Changes to a nanobody modeled against bacterial PhnA protein

Target sequence, PhnA: MVVKDSNGNQLNDGDSVSVIKDLSPKGAPTIKRGTKVKIRLTDNEEEVEGKVNGSMMVLRVEFLKKL

Starting binder sequence, a nanobody (VHH): QVQLQESGGGLVQAGGSLRLSCAASGGTSSLRAMAWFRQAPGKAREFAAGIAVKNGATDYEDSVKGRFTISRDNAKNTMYLQMNSLKPEDTAVYYCAATRAYIDDDLSKESYYSYWGKGTQVTVSS

In silico complex, binder last:
Amino acid sequence: MVVKDSNGNQLNDGDSVSVIKDLSPKGAPTIKRGTKVKIRLTDNEEEVEGKVNGSMMVLRVEFLKKL
Amino acid sequence: QVQLQESGGGLVQAGGSLRLSCAASGGTSSLRAMAWFRQAPGKAREFAAGIAVKNGATDYEDSVKGRFTISRDNAKNTMYLQMNSLKPEDTAVYYCAATRAYIDDDLSKESYYSYWGKGTQVTVSS
């Protein structure tokens, strides 16, 4: 299983990524474009996990670019 | 991992009602949004209704507004679609979808949903 960012670049545990647009889900705070996140992989190639503002979150790889 | 199972589909006459259910298992506290998508014969799958898990905010495709009501029972981890005043054009396979991911406020984008049920057929006859 290979996990890739929004540009097709491979992601691995411990990589740093940037959020490529504001993420403003209904009923939750906004994660601003440019937010940096250190990630770990999951069992799902379309998602990663990372801590944002002290909380562990699931992020879709389509919203991320590898730094 | 999150698993989704739809039920409640069937054959109904135009003007009738059905209630679809989608039972979620395997990670109830991690879900952020759920939705119903539908695929009519020969057409692309399209959004019907969505619900934000945390605050219950909803969104609907225009052609179903006022006729369909999405809801969720948090204790049972089950989403429902109450479909009233059904029309032949509502005939489709209805899919339950869910995401754990932080997304934007657009519940309608199919690519945001990582977990999908197998679908349930709804057939509306004239």

Residues are numbered sequentially along each chain, without an antibody numbering scheme. The site combined a target loop running from K21 through P25, K26 and G27 with strand residues E47 and M57 to R60, followed by E62 and F63. The starting binder engaged it mainly through CDR3, where Y102 paired its backbone with target V58, and R100 and D104 formed salt bridges with target E47 and K21, respectively. All structures and binding outcomes here were computed, and none was tested by experiment.

Each candidate was made from, and compared with, the parent sequence, meaning the best design up to that point. All changes were in the binder.

1. S114G reduced predicted binding. The serine had hydrogen-bonded to target E47 and R60, whereas the glycine candidate could not be placed reliably on the target. Losing the hydroxyl or loosening the CDR3 backbone may have been responsible. The starting design remained the parent sequence.

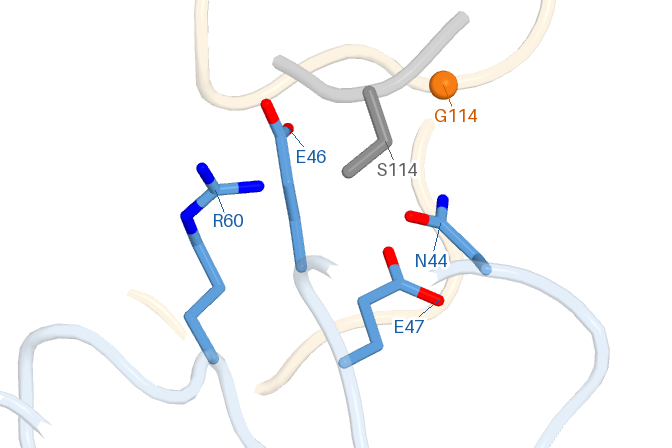
S114G near target N44, E46, E47 and R60, with the old side chain in gray, the new in orange and target residues in blue. These views use one predicted model apiece and draw its polar contacts as dashes; some don't hold up in repeat predictions, and the text doesn't count them.

2. S111R improved predicted binding. The arginine kept the backbone hydrogen bond to target R60 and replaced the serine's hydrogen bond to target E62 with a salt bridge and side-chain packing. That gain plausibly outweighed the positive charge now close to R60. Nearby, binder S114 exchanged target R60 for N44 as a partner, and binder K109 no longer sat near the like charge of target K21. S111R was carried forward.

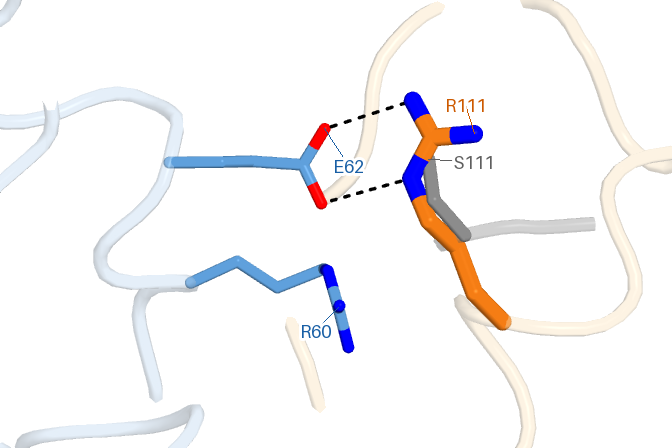
S111R beside target R60 and E62.

3. With Y112W, predicted binding was greatly reduced. The tyrosine had rested against target R60 and F63. Tryptophan kept both contacts and also reached target E62, while binder D59 gained a salt bridge to target K26. These contacts did not explain the loss, and the change was dropped.

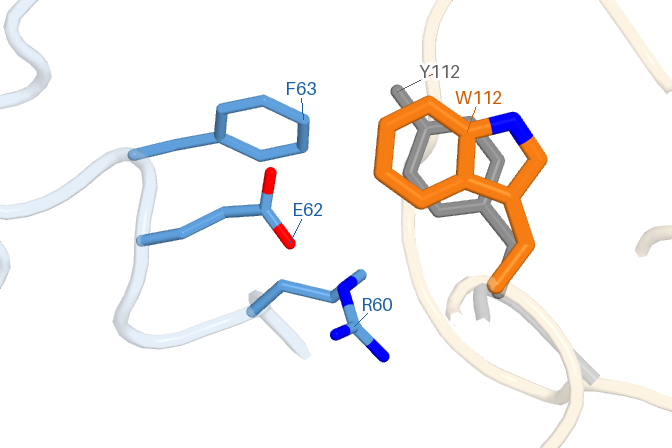
Y112W with target R60, E62 and F63.

4. D104E was predicted to impair binding severely. The aspartate had formed a salt bridge with target K21, and the glutamate candidate gave no dependable model of the complex. Since the charge was preserved, the extra methylene may have spoiled a geometry that suited the shorter side chain. D104 stayed.

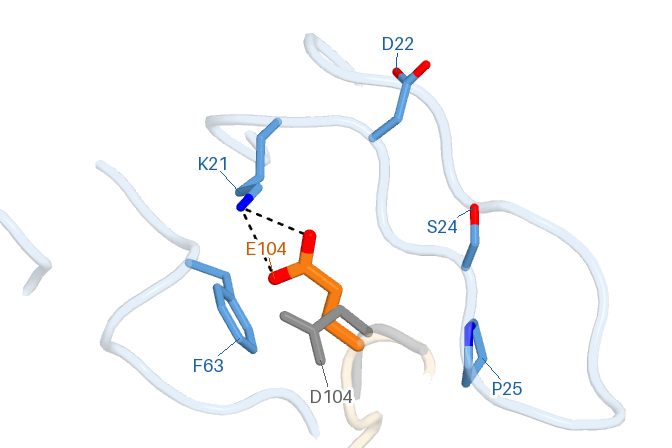
D104E with target K21, D22, S24, P25 and F63.

5. Y102F + D105G + Y112G sharply reduced predicted binding, and the binder's placement became uncertain. Phenylalanine lacked the hydroxyl of Y102, which had hydrogen-bonded to the backbone of target P29. The glycines removed the ring lying against target R60 and F63 and probably loosened the backbone that D105 had paired with target S24. The loss could not be assigned to any one change, and none was kept.

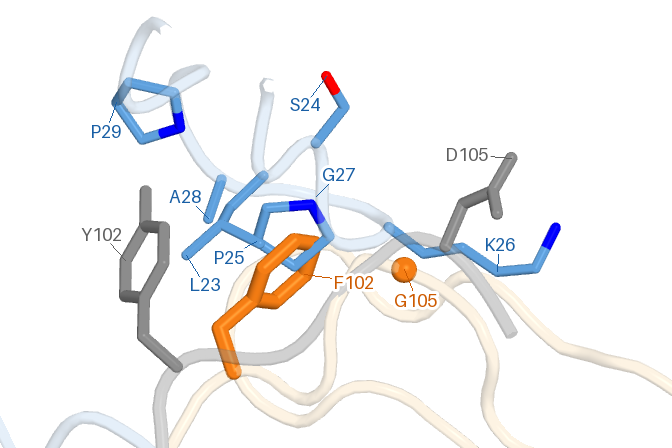
Y102F + D105G, with the candidate laid onto the earlier design's pose, beside target L23 through P29.

6. Y102V + S114K improved predicted binding. Valine preserved the backbone pairing with target V58 and the contacts with I31 and M57, but traded the tyrosine's target partners P25, A28 and P29 for L23, T30 and L59. A small branched side chain may have suited these largely aliphatic surroundings. K114 replaced hydrogen bonds to target N44 and E47 with a salt bridge to D43, and binder I103 gained a backbone hydrogen bond to target S24. Both changes went forward, their separate contributions unknown.

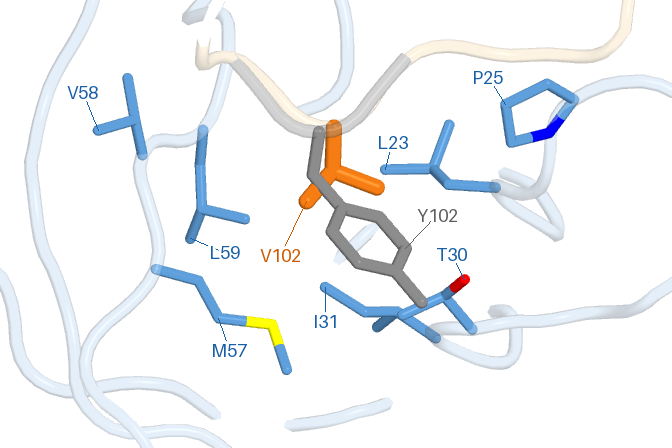
Y102V among target L23, P25, T30, I31, M57, V58 and L59.

7. For T99Y + Y112W, predicted binding was greatly reduced. T99 had only grazed target E47, while Y112 had lain against target R60 and F63. The new complex was too uncertain to interpret. Tryptophan was a reasonable suspect, given its effect alone in candidate 3, although the added bulk at binder position 99 could also have mattered. Both were discarded.

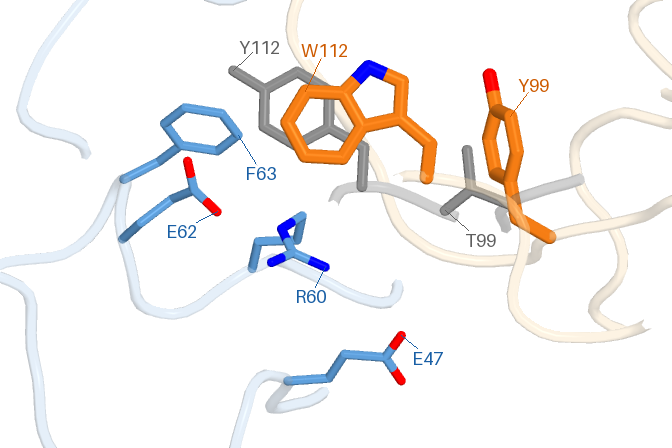
T99Y + Y112W with target E47, R60, E62 and F63.

8. A33V + K54E + K114S was predicted to improve binding. Binder positions 33 and 54, in CDR1 and CDR2, made no persistent target contact before or after. The restored S114 gave up the salt bridge to target D43 and only brushed N44 and E47. Elsewhere, binder N55 gained a hydrogen bond to the backbone of target G27, while binder I103 lost its bond to target S24. The changed residues' own contacts did not explain the gain, which may have come from shifts in the loops. All three changes entered the parent sequence.

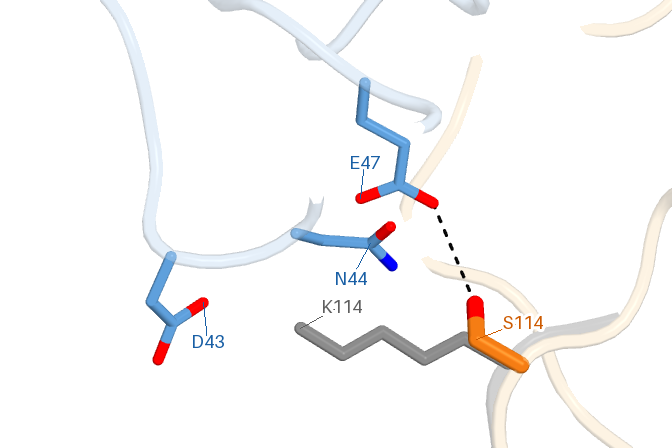
K114S near target D43, N44 and E47.

9. Predicted binding improved with I103E + R111H. Isoleucine had made only glancing contacts, whereas glutamate lay against target P25 and hydrogen-bonded to the backbone of K26. Binder R32 and D59 also engaged that lysine residue, though binder D105 lost its backbone bond to target S24. Histidine kept the backbone bond to target R60 and hydrogen-bonded to E62 without arginine's charge beside R60. A closer fit to the target loop and less repulsion were both plausible reasons, and both changes were retained.

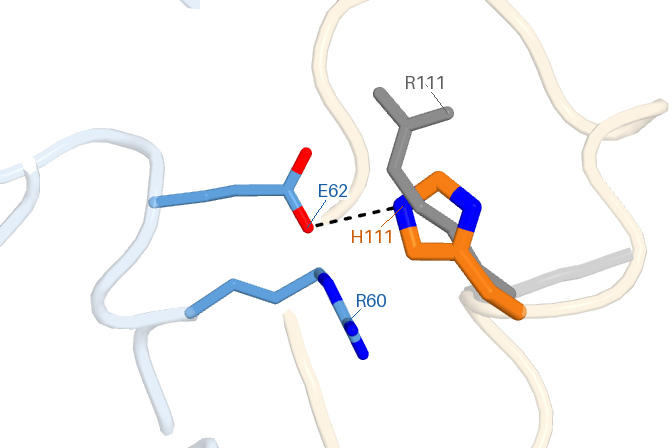
R111H beside target R60 and E62.

10. N55S left predicted binding essentially unchanged. Serine still touched target G27 but lost the asparagine's hydrogen bond to its backbone, suggesting that this CDR2 bond contributed little. The parent sequence kept N55.

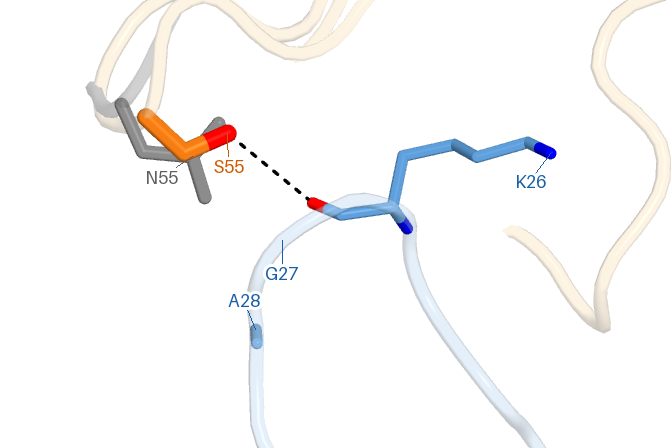
N55S next to target K26, G27 and A28.

11. N55E + D104K reduced predicted binding. E55 stayed against target G27 without the hydrogen bond. K104 kept the backbone pairing with target S24 and the contacts with K21 and F63, but put a positive charge where aspartate had formed a salt bridge to K21. Because losing the G27 bond had been tolerated in candidate 10, the charge reversal seemed the likelier cause, though it was not tested alone. Neither change was adopted.

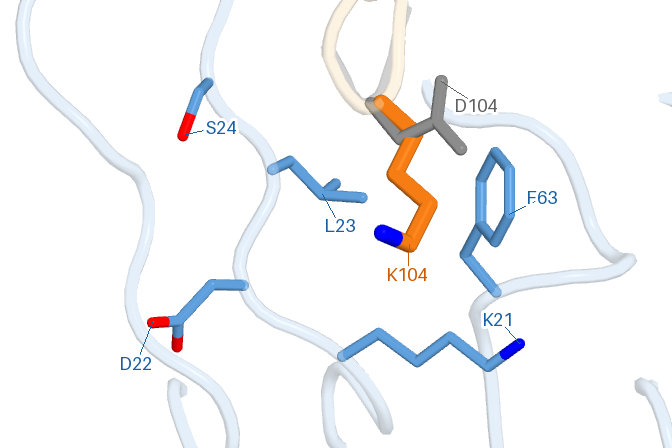
D104K with target K21, D22, L23, S24 and F63.

12. N55R + E103V + L107W was predicted to impair binding strongly. R55 preserved the interactions with target G27, and W107 lay against target K26 as leucine had. Valine, however, could not reproduce the glutamate's hydrogen bond to the K26 backbone and made only faint contacts. Binder R32 and D104 also lost their bonds to the backbones of target K26 and S24, respectively. This suggested a poorer fit along the target loop without isolating a cause, and the set was rejected.

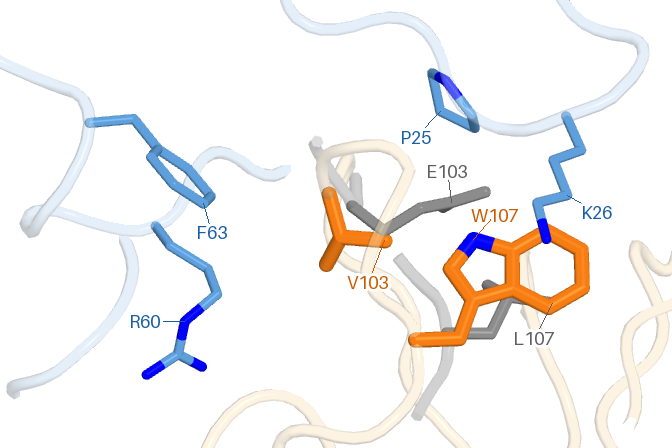
E103V + L107W with target P25, K26, R60 and F63.

13. R32Y + L107W greatly reduced predicted binding. In CDR1, tyrosine bonded to the backbone of target G27 where arginine had bonded to that of K26, and W107 kept the leucine's contact with K26. Binder D105 gained a salt bridge to that lysine, but binder N55 lost its G27 bond and V102 lost contact with target M57 and L59. The new rings may have drawn CDR3 away from the strand. The parent sequence stood.

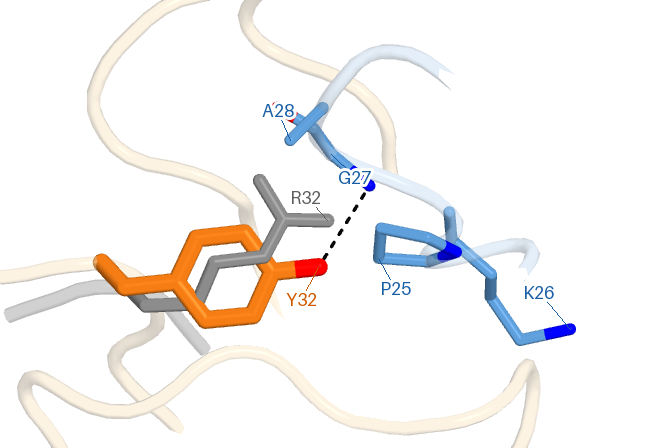
R32Y beside target P25, K26, G27 and A28.

14. After D59E, predicted binding was about the same. The longer CDR2 side chain kept its contact with target K26 and added a salt bridge to it. Such a pair can yield little once the costs of shedding water and ordering flexible side chains are paid, which may have applied here. D59 was retained.

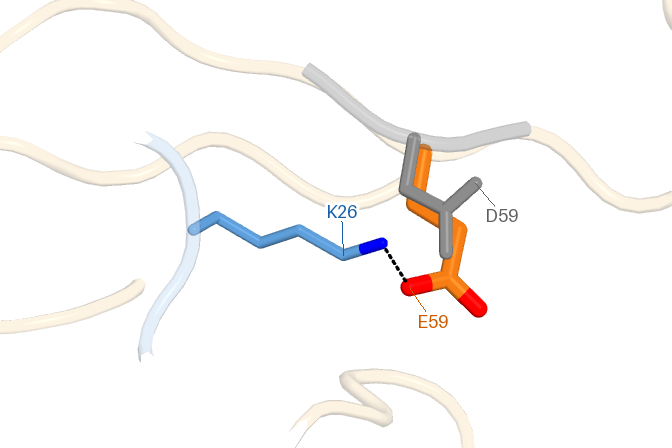
D59E beside target K26.

15. R32S + D104N caused a large reduction in predicted binding. The short serine lost the bond to the backbone of target K26 and found no lasting replacement. Neutral asparagine only skimmed target S24, giving up the backbone pairing there, the salt bridge to K21 and the contact with F63. Binder D105 took over the S24 pairing, apparently without making up the difference. Either change could have been responsible, and both were dropped.

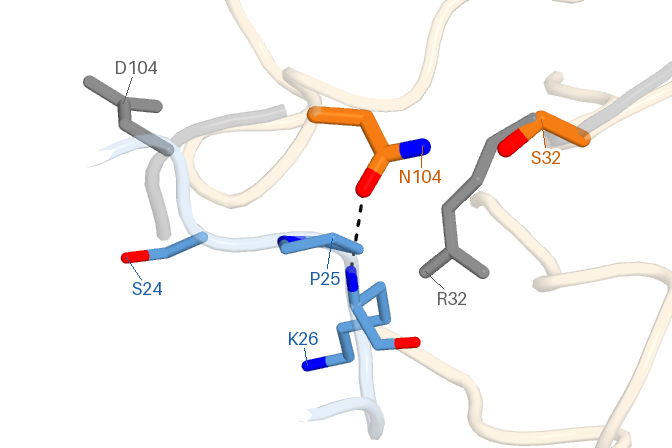
R32S + D104N, with the old binder laid onto the new pose, near target S24, P25 and K26.

16. Predicted binding was much reduced by V102Y + Y112R. Tyrosine kept the backbone pairing with target V58 and reached A28 and I31, but lacked valine's contact with L59. R112 gained a salt bridge to target E62 while losing the contact with F63, and binder E103 let go of target P25 and K26. The new charge pair seemed a poor substitute for that fit, although the two effects could not be separated. Neither change was kept.

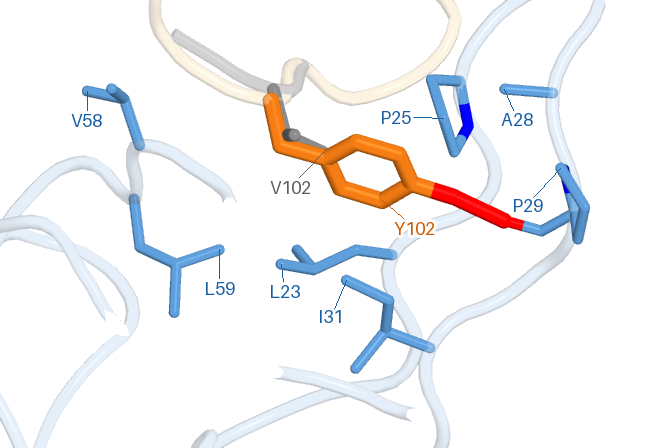
V102Y among target L23, P25, A28, P29, I31, V58 and L59.

17. R100Y + E103Y + H111R was predicted to impair binding severely. Y100 still lay against target V58 but lost the salt bridges to D43 and E47. Y103 preserved the glutamate's contacts with target P25 and K26, while R111 restored both the salt bridge to target E62 and the like charge near R60. Binder R32 also lost its bond to target K26. Removing the positive charge from the acidic patch was a plausible but unisolated cause, and the changes were discarded.

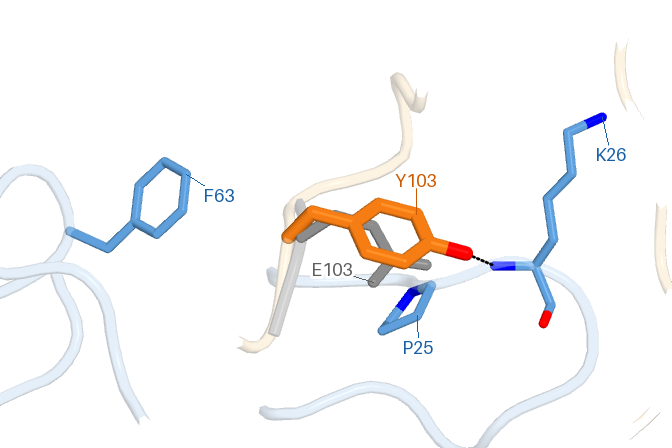
E103Y with target P25, K26 and F63.

The best design was candidate 9, whose predicted binding was greatly improved over the start. Its net changes were A33V + K54E + Y102V + I103E + S111H, position 114 having returned to serine.

Final binder sequence: QVQLQESGGGLVQAGGSLRLSCAASGGTSSLRVMAWFRQAPGKAREFAAGIAVENGATDYEDSVKGRFTISRDNAKNTMYLQMNSLKPEDTAVYYCAATRAVEDDDLSKEHYYSYWGKGTQVTVSS

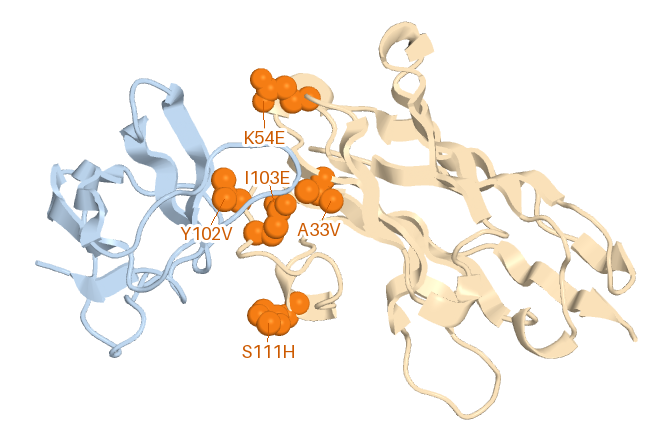
The whole final complex, with the target in pale blue, the binder in pale orange and side chains that differ from the start as orange spheres.

The predictions favored a CDR3 that spanned the target's strand and loop and matched the charges on either side. In the best design, binder R100 met target D43 and E47, a compact V102 lay against target P25, M57 and L59 while pairing its backbone with V58, and the short acid D104 met target K21. Binder E103 and R32 hydrogen-bonded to the backbone of target K26, with binder L107 alongside. Around target R60, E62 and F63, the models favored a polar partner for E62 at binder position 111, finally histidine, and tyrosine at 112. Serine at binder position 114 served target N44 and E47. Several of these preferences, like the retained V33 and E54, rested only on combined changes.

The predictions argued most directly against glutamate at binder position 104, tryptophan at 112 and glycine at 114, each unfavorable alone. Every combination that replaced binder R32, R100, D104 or Y112, or introduced W107, also fared worse, whereas N55S and D59E in CDR2 were tolerated without benefit. Extra bulk or another salt bridge was no guarantee of improved predicted binding, and the models tended to favor side chains that let the binder keep its contacts with both the loop and the strand.